Researcher: A mostly helical surface mixes greasy side chains with charged ones, so an antibody has to cover the first kind without leaving the second buried and unpaired. That is the problem posed by this site on a DUF4911 domain-containing protein from Humidesulfovibrio, and the binder is an Fv.

The target sequence is: MRSVRMYVRLPRAQVALFRFLLEACEGLALFTSLGSDADGREVLCLRCAPGAEAELRAFLSRARGECGAEMLGCGERCAAPARR

The starting design is: VH: DVQLQESGPSLVKPSQTLSLTCSVTGDSITSRPWSWIRKFPGNRLEYMGYVTYSGGAGYNPSLKSRISITRDTSKNQYYLDLNSVTTEDTATYYCANGATSYWGQGTLVTVSA VL: DIVLTQSPATLSVTPGNSVSLSCRASQSIGSFLHWYQQKSHESPRLLIKAASTRMSGIPSRFSGSGSGTDFTLSINSVETEDFGMYFCQQIYSVHFTFGGGTKLEIK

Modelled complex:
Amino acid sequence: MRSVRMYVRLPRAQVALFRFLLEACEGLALFTSLGSDADGREVLCLRCAPGAEAELRAFLSRARGECGAEMLGCGERCAAPARR
Amino acid sequence: DVQLQESGPSLVKPSQTLSLTCSVTGDSITSRPWSWIRKFPGNRLEYMGYVTYSGGAGYNPSLKSRISITRDTSKNQYYLDLNSVTTEDTATYYCANGATSYWGQGTLVTVSA
Amino acid sequence: DIVLTQSPATLSVTPGNSVSLSCRASQSIGSFLHWYQQKSHESPRLLIKAASTRMSGIPSRFSGSGSGTDFTLSINSVETEDFGMYFCQQIYSVHFTFGGGTKLEIK
Repeated sequence: MRSVRMYVRLPRAQVALFRFLLEACEGLALFTSLGSDADGREVLCLRCAPGAEAELRAFLSRARGECGAEMLGCGERCAAPARR
Repeated sequence: DVQLQESGPSLVKPSQTLSLTCSVTGDSITSRPWSWIRKFPGNRLEYMGYVTYSGGAGYNPSLKSRISITRDTSKNQYYLDLNSVTTEDTATYYCANGATSYWGQGTLVTVSA
Repeated sequence: DIVLTQSPATLSVTPGNSVSLSCRASQSIGSFLHWYQQKSHESPRLLIKAASTRMSGIPSRFSGSGSGTDFTLSINSVETEDFGMYFCQQIYSVHFTFGGGTKLEIK
């Protein structure tokens, strides 16, 4: 199975807290910063194993409240929204 | 491998500031978040707060404005300052990484007149 | 705040028998729960991450289960080195609160 990709956007000031919350989940996902979008928000690509997708989605629901993280698109089927 | 070591006084008088140092080896303190946790007599653990990759800190609301967590990247150390201590602050204090995979050995701090 | 309630507070067991330790959260935390062991005069050691994932080097007699609000740590065939304190910790919301602990002691 290939990794699952999800794209999120959040205020740049909240990226450190987002990374902290993700690290506390001990290997749930890797992330790569794709830079800022036109609004100055940081865009991240998250990658996880297929079996961890439900847990990653639960994490992102929590991160929306804690860090202002918004999902930008679907996982492995979306055209690269991170190019924004 | 990452190692953490707490240092500081073992006895502090009430109303003083408790100040502890965590020395980190095997990793840069700018590479991950770092935490302070304490264990009270009676075995209750309390998460006290953290410092992040960028040097910002977050604190347990139960400690209000008494707590400060800072770092010195040139020494690869981060610090706990807890103001206005009382005997209820007697505990073993631990430093740990943000993922809590690595804990220091802990240092007992007694608050007593 | 998310409160974690561990039960029982103390569990006396003869080595070789199996035990289950309970942790209940005051709200749903998904699978965002860790289990720690702390032996006398040692620092806490992470045993189980994310409710059910055993850390590298942890014996297979330890297992975790549960999600939402109810979580269990099981130790099959307790060995003498297993006695000590066991804590759960929520990692759902920052200021990762801990449960009150279960003391596992020899009967």

Modeller: Every structure and binding outcome here comes from computational prediction, not measurement. Numbering runs sequentially along each chain, not by an antibody scheme. Binder residues carry VH or VL, and the incumbent is the best design so far.

Researcher: True or false: VH T52S would outperform the starting design.

Modeller: False, it is predicted to underperform. VH T52, in CDR-H2, rests against target A16. Serine keeps the hydroxyl but lacks the methyl group, so a small nonpolar contact may be lost, though the variant cannot be placed reliably enough to tell.

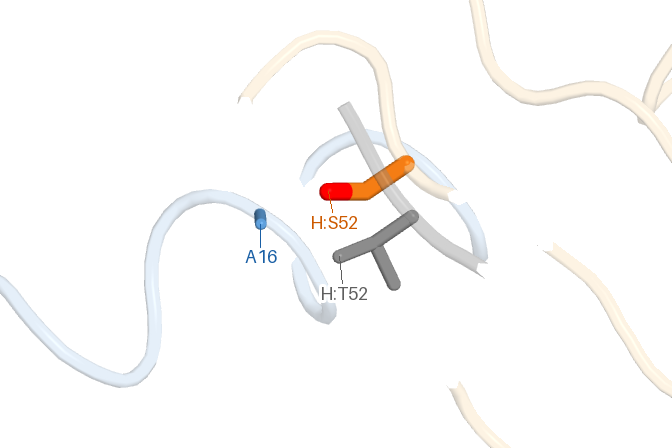
VH T52S beside target A16, with the old side chain gray, the new one orange and target residues blue. Each close-up shows one of several predicted models, with close polar atoms joined by dashes; the text goes by what most predictions agree on, which may be fewer bonds.

Researcher: Describe how VH Y53F binds compared with the incumbent.

Modeller: It is predicted to bind more weakly. This CDR-H2 tyrosine lies against target A16 and R19 and hydrogen-bonds to R19 and E23. The variant's pose is uncertain, but phenylalanine differs only by the missing hydroxyl, which suggests that a polar tip suits these charged neighbours.

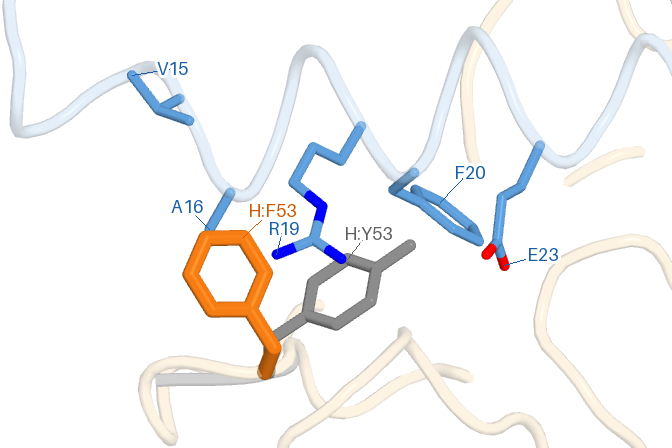
VH Y53F with target V15, A16, R19, F20 and E23.

Researcher: Does binding get worse or better with VL Y92S?

Modeller: Most likely neither, by the prediction. VL Y92, in CDR-L3, leans on target R62 and hydrogen-bonds to it through the backbone. Serine could keep that bond, which might make the ring dispensable, but there is no trustworthy pose to confirm it. The tyrosine stays.

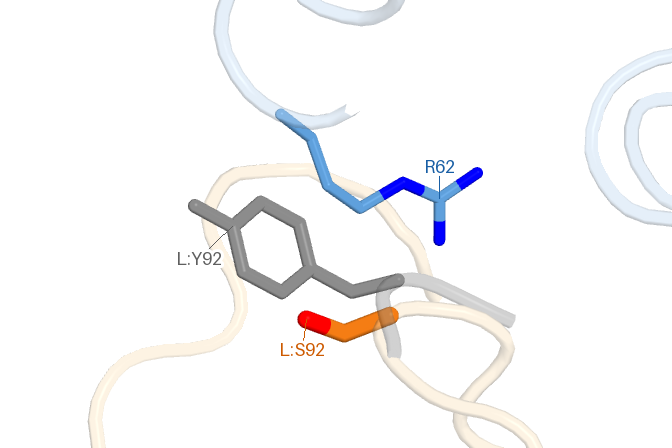
VL Y92S next to target R62.

Researcher: What does VH S54N/A99G do to binding?

Modeller: It strengthens predicted binding, and this variant becomes the incumbent. VH position 54, in CDR-H2, only grazes target A16 as either serine or asparagine. In CDR-H3, VH A99 sits against target E23, whereas glycine just brushes E23 and A24. VH Y53 also loses its packing on target A16 and its hydrogen bond to R19. These contacts do not explain the gain, and neither substitution can be credited alone.

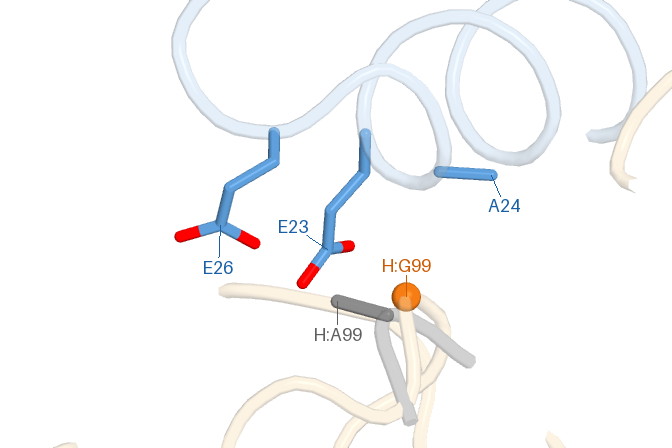
VH A99G with target E23, A24 and E26.

Researcher: Which better describes VH G99V/VL Y92E: a stronger binder than the incumbent, or a weaker one?

Modeller: A far weaker one in the prediction, with no dependable pose. Valine puts a branched side chain where glycine skims target E23 and A24, and may crowd them. Glutamate replaces the ring against target R62 and could pair with that arginine, but target E66 is also nearby and could repel it. Either substitution, or both, may be responsible.

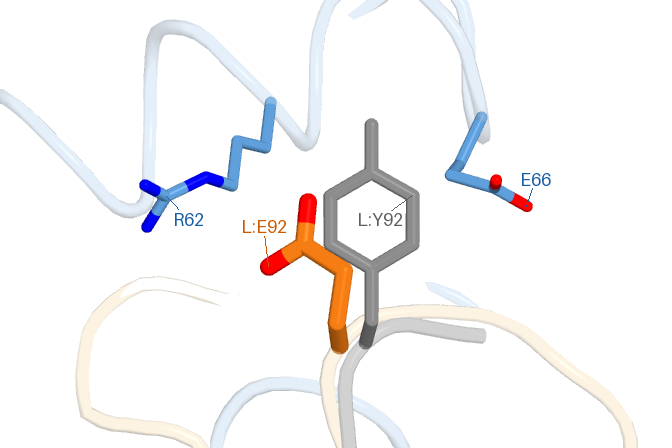
VL Y92E with target R62 and E66.

Researcher: True or false: VL F32D would outperform the incumbent.

Modeller: False, it is expected to underperform badly. VL F32, in CDR-L1, nestles against target C25, A58, F59 and R62, a largely nonpolar patch. Where the aspartate ends up is unclear, but it probably gives up that packing and brings a charge that is costly to bury.

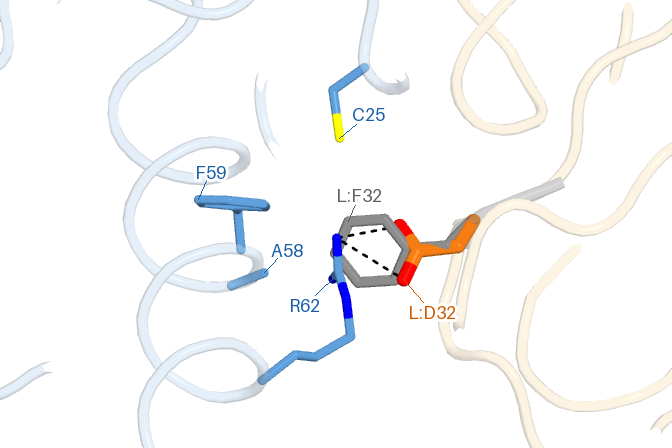
VL F32D with target C25, A58, F59 and R62.

Researcher: Describe how VH P33K binds relative to the incumbent.

Modeller: More weakly, according to the model. VH P33, in CDR-H1, sits against target F20 and E23. Lysine could in principle pair with E23, but no convincing pose emerges. Its long side chain may simply not fit so close to the helix.

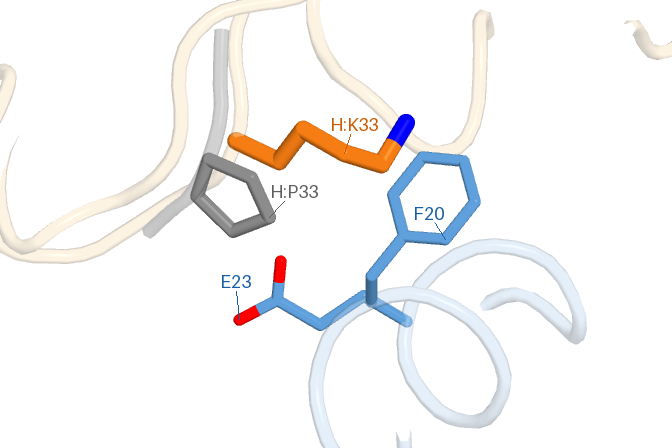
VH P33K with target F20 and E23.

Researcher: Does binding get worse or better with VL F32S?

Modeller: Worse, the prediction says. Serine hydrogen-bonds to target R62 but gives up the ring's packing on C25, A58, F59 and R62. Elsewhere, VL I91 loses its backbone hydrogen bond to target R62 and VH R32 its salt bridge with target E23, while VH Y53 regains contact with target A16. The new polar bond apparently cannot make up for leaving the patch uncovered.

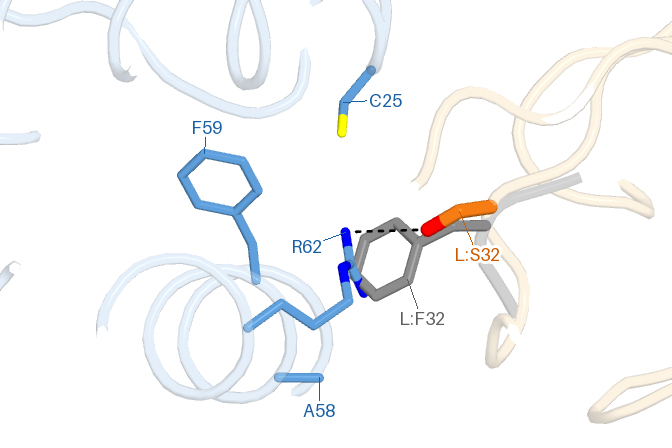
VL F32S with target C25, A58, F59 and R62.

Researcher: What does VH A57T do to binding?

Modeller: Nothing notable; predicted binding holds steady. This CDR-H2 position makes no lasting contact with the target as alanine or as threonine, so the added hydroxyl and methyl seem to have nothing to engage. The alanine is kept.

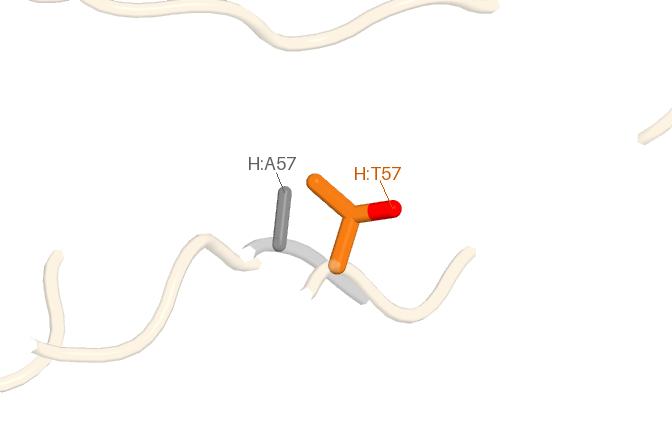
VH A57T, with no target residue close enough to be drawn.

Researcher: Is VH S101R a stronger binder than the incumbent, or a weaker one?

Modeller: A stronger one in the prediction, and it is carried forward. VH S101, in CDR-H3, hydrogen-bonds to E26 in a loop of the target. Arginine lies along that glutamate and forms a salt bridge with it, while VH Y53 settles back onto target A16. The likely benefit is a complementary charge on a side chain long enough to add packing too.

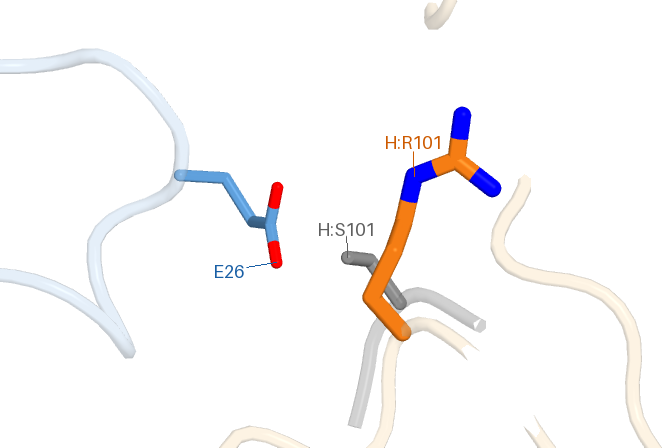
VH S101R next to target E26.

Researcher: True or false: VL F32L would outperform the incumbent.

Modeller: False, it is predicted to fall far short. Leucine still meets target R62 but loses C25, A58 and F59, so being hydrophobic is evidently not enough. Taken with aspartate and serine, this suggests the patch needs the reach and flat face of the phenylalanine ring. The contacts do not explain why leucine costs more than serine does.

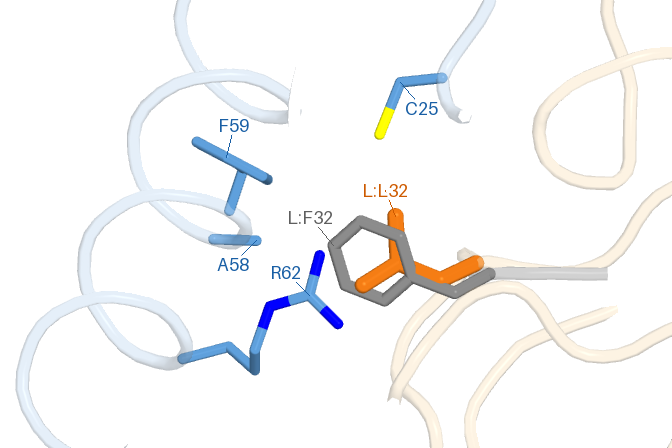
VL F32L with target C25, A58, F59 and R62.

Researcher: Describe how VH P33S binds compared with the incumbent.

Modeller: It is predicted to bind more tightly, and becomes the incumbent. Proline offers only packing against target F20 and E23. Serine keeps the F20 contact and hydrogen-bonds to E23 through both backbone and side chain. VH T52 gains packing on target A16, although VH R32 loses its salt bridge with target E23. Proline has no backbone NH to donate, so supplying one with a compact residue plausibly helps.

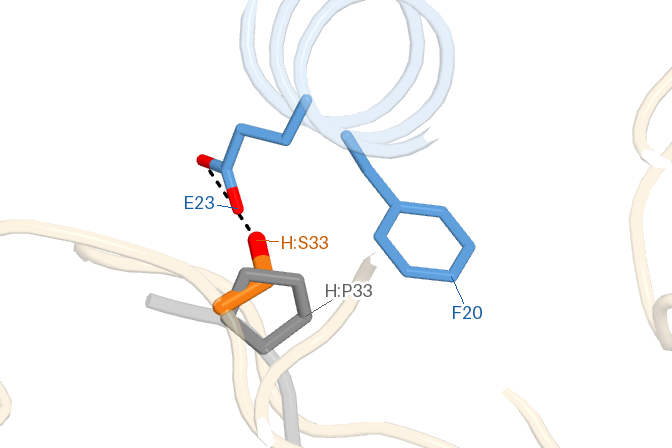
VH P33S with target F20 and E23.

Researcher: Does binding get worse or better with VH S33A?

Modeller: Most likely neither; the two are computed to be about level. Alanine drops the side-chain hydrogen bond to target E23 but keeps the backbone one, along with the packing on target F20. This step implies that the hydroxyl adds little, and that small size and a free backbone NH matter more. Serine remains in place.

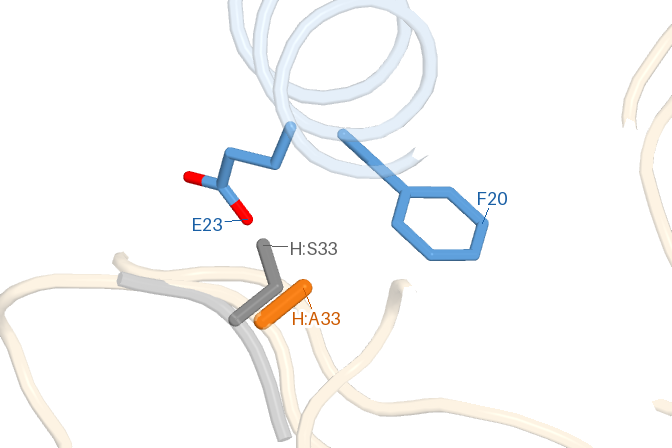
VH S33A with target F20 and E23.

Researcher: What does VH S33I/N97A do to binding?

Modeller: It greatly weakens predicted binding. Isoleucine presses against target R19, F20 and E23, keeping the backbone bond to E23 but not the side-chain one. In CDR-H3, VH N97 only skims target E26, and alanine has no stable contact. VL L46 comes to rest on that glutamate, but VH R101 loses its salt bridge with it. Isoleucine may be too bulky, or the asparagine may help position the arginine; this step cannot separate the two.

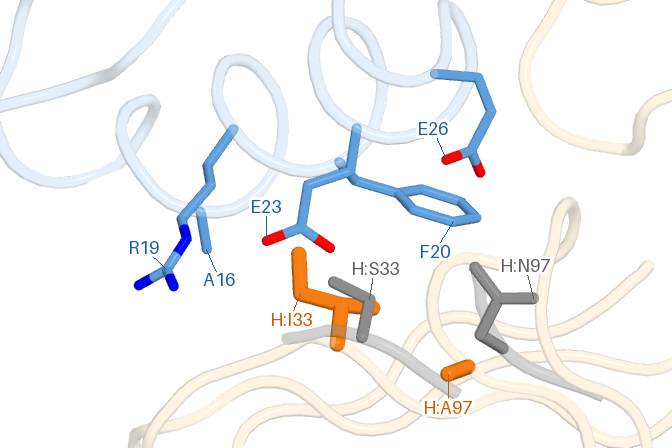
VH S33I/N97A with target A16, R19, F20, E23 and E26.

Researcher: Which better describes VH S33Y/VL S93K: stronger than the incumbent, or weaker?

Modeller: Much weaker, as modelled. Tyrosine keeps the backbone bond to target E23, spreads across R19, F20 and E23, and hydrogen-bonds to the backbone of target A16. VH T52 loses its contact with that alanine, while VL L46 picks up target E26. In CDR-L3, VL S93 lightly touches target R62 and E66, and lysine only brushes E66. Crowding at VH 33 would fit the lysine and isoleucine results there, but VL S93K may share the blame. Either way, more contacts need not mean a better prediction.

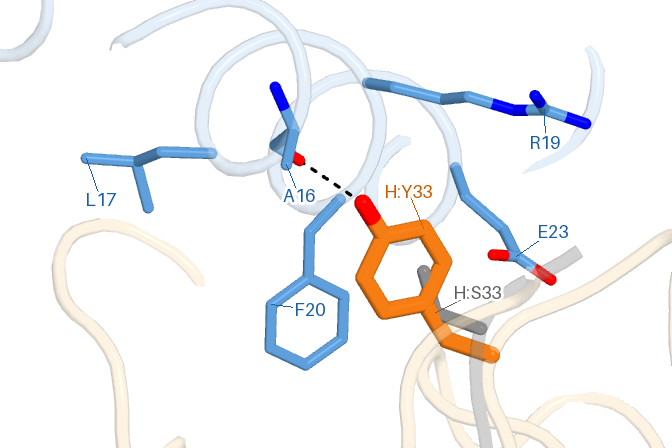
VH S33Y with target A16, L17, R19, F20 and E23.

Researcher: True or false: VL K49L would outperform the incumbent.

Modeller: False, it is predicted to underperform by a wide margin. VL K49 is a framework residue, yet it lies against target E26 and hydrogen-bonds to its backbone. Leucine preserves the packing but cannot make that bond, and it removes a positive charge beside an acidic residue. Those losses probably account for the drop.

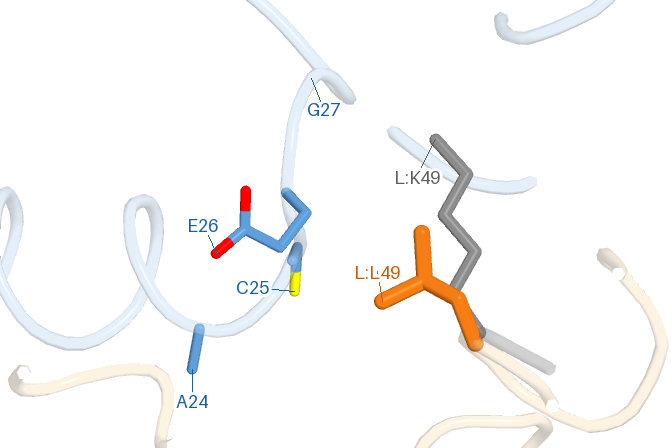
VL K49L with target A24, C25, E26 and G27.

Researcher: Which design comes out best overall?

Modeller: The one carrying VH P33S/S54N/A99G/S101R, with VL unchanged. It is predicted to bind far better than the starting design, though its modelled interface is only moderately certain.

Its sequence is: VH: DVQLQESGPSLVKPSQTLSLTCSVTGDSITSRSWSWIRKFPGNRLEYMGYVTYNGGAGYNPSLKSRISITRDTSKNQYYLDLNSVTTEDTATYYCANGGTRYWGQGTLVTVSA VL: DIVLTQSPATLSVTPGNSVSLSCRASQSIGSFLHWYQQKSHESPRLLIKAASTRMSGIPSRFSGSGSGTDFTLSINSVETEDFGMYFCQQIYSVHFTFGGGTKLEIK

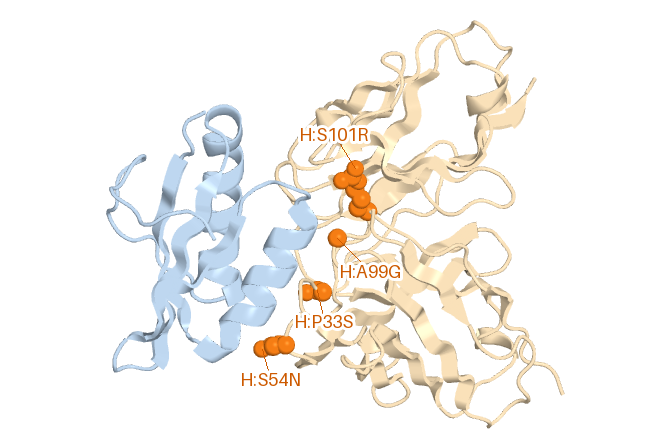
The whole final complex, with the target pale blue, the binder pale orange and the side chains that differ from the start as orange spheres.

Researcher: What does this target want from a binder?

Modeller: The predictions favor phenylalanine at VL 32 over target C25, A58, F59 and R62. Around target E26 they favor positive side chains that can donate hydrogen bonds: arginine at VH 101 and lysine at VL 49. Facing target F20 and E23, VH 33 does best with a small residue that has a free backbone NH, serine or alanine. Near target A16 and R19, threonine at VH 52 and tyrosine at VH 53 beat their closest relatives, and VH N54 and G99 are favored as a pair.

The modelled interface also rests on positions left untested. VH Y50 and VL I91, V94 and F96 together cover target F20, L21, A24 and C25, while VL H34 hydrogen-bonds to the backbone of target A24. There is some latitude at VH 57, which accepts threonine, and VL 92, which accepts serine.

The predictions argue against replacing the ring at VL 32, removing the hydroxyl at VH 53, or trading VL K49 for a nonpolar residue. Long or bulky side chains at VH 33 also look unfavorable, as does VH V99 with VL E92, although much of that evidence comes from paired substitutions.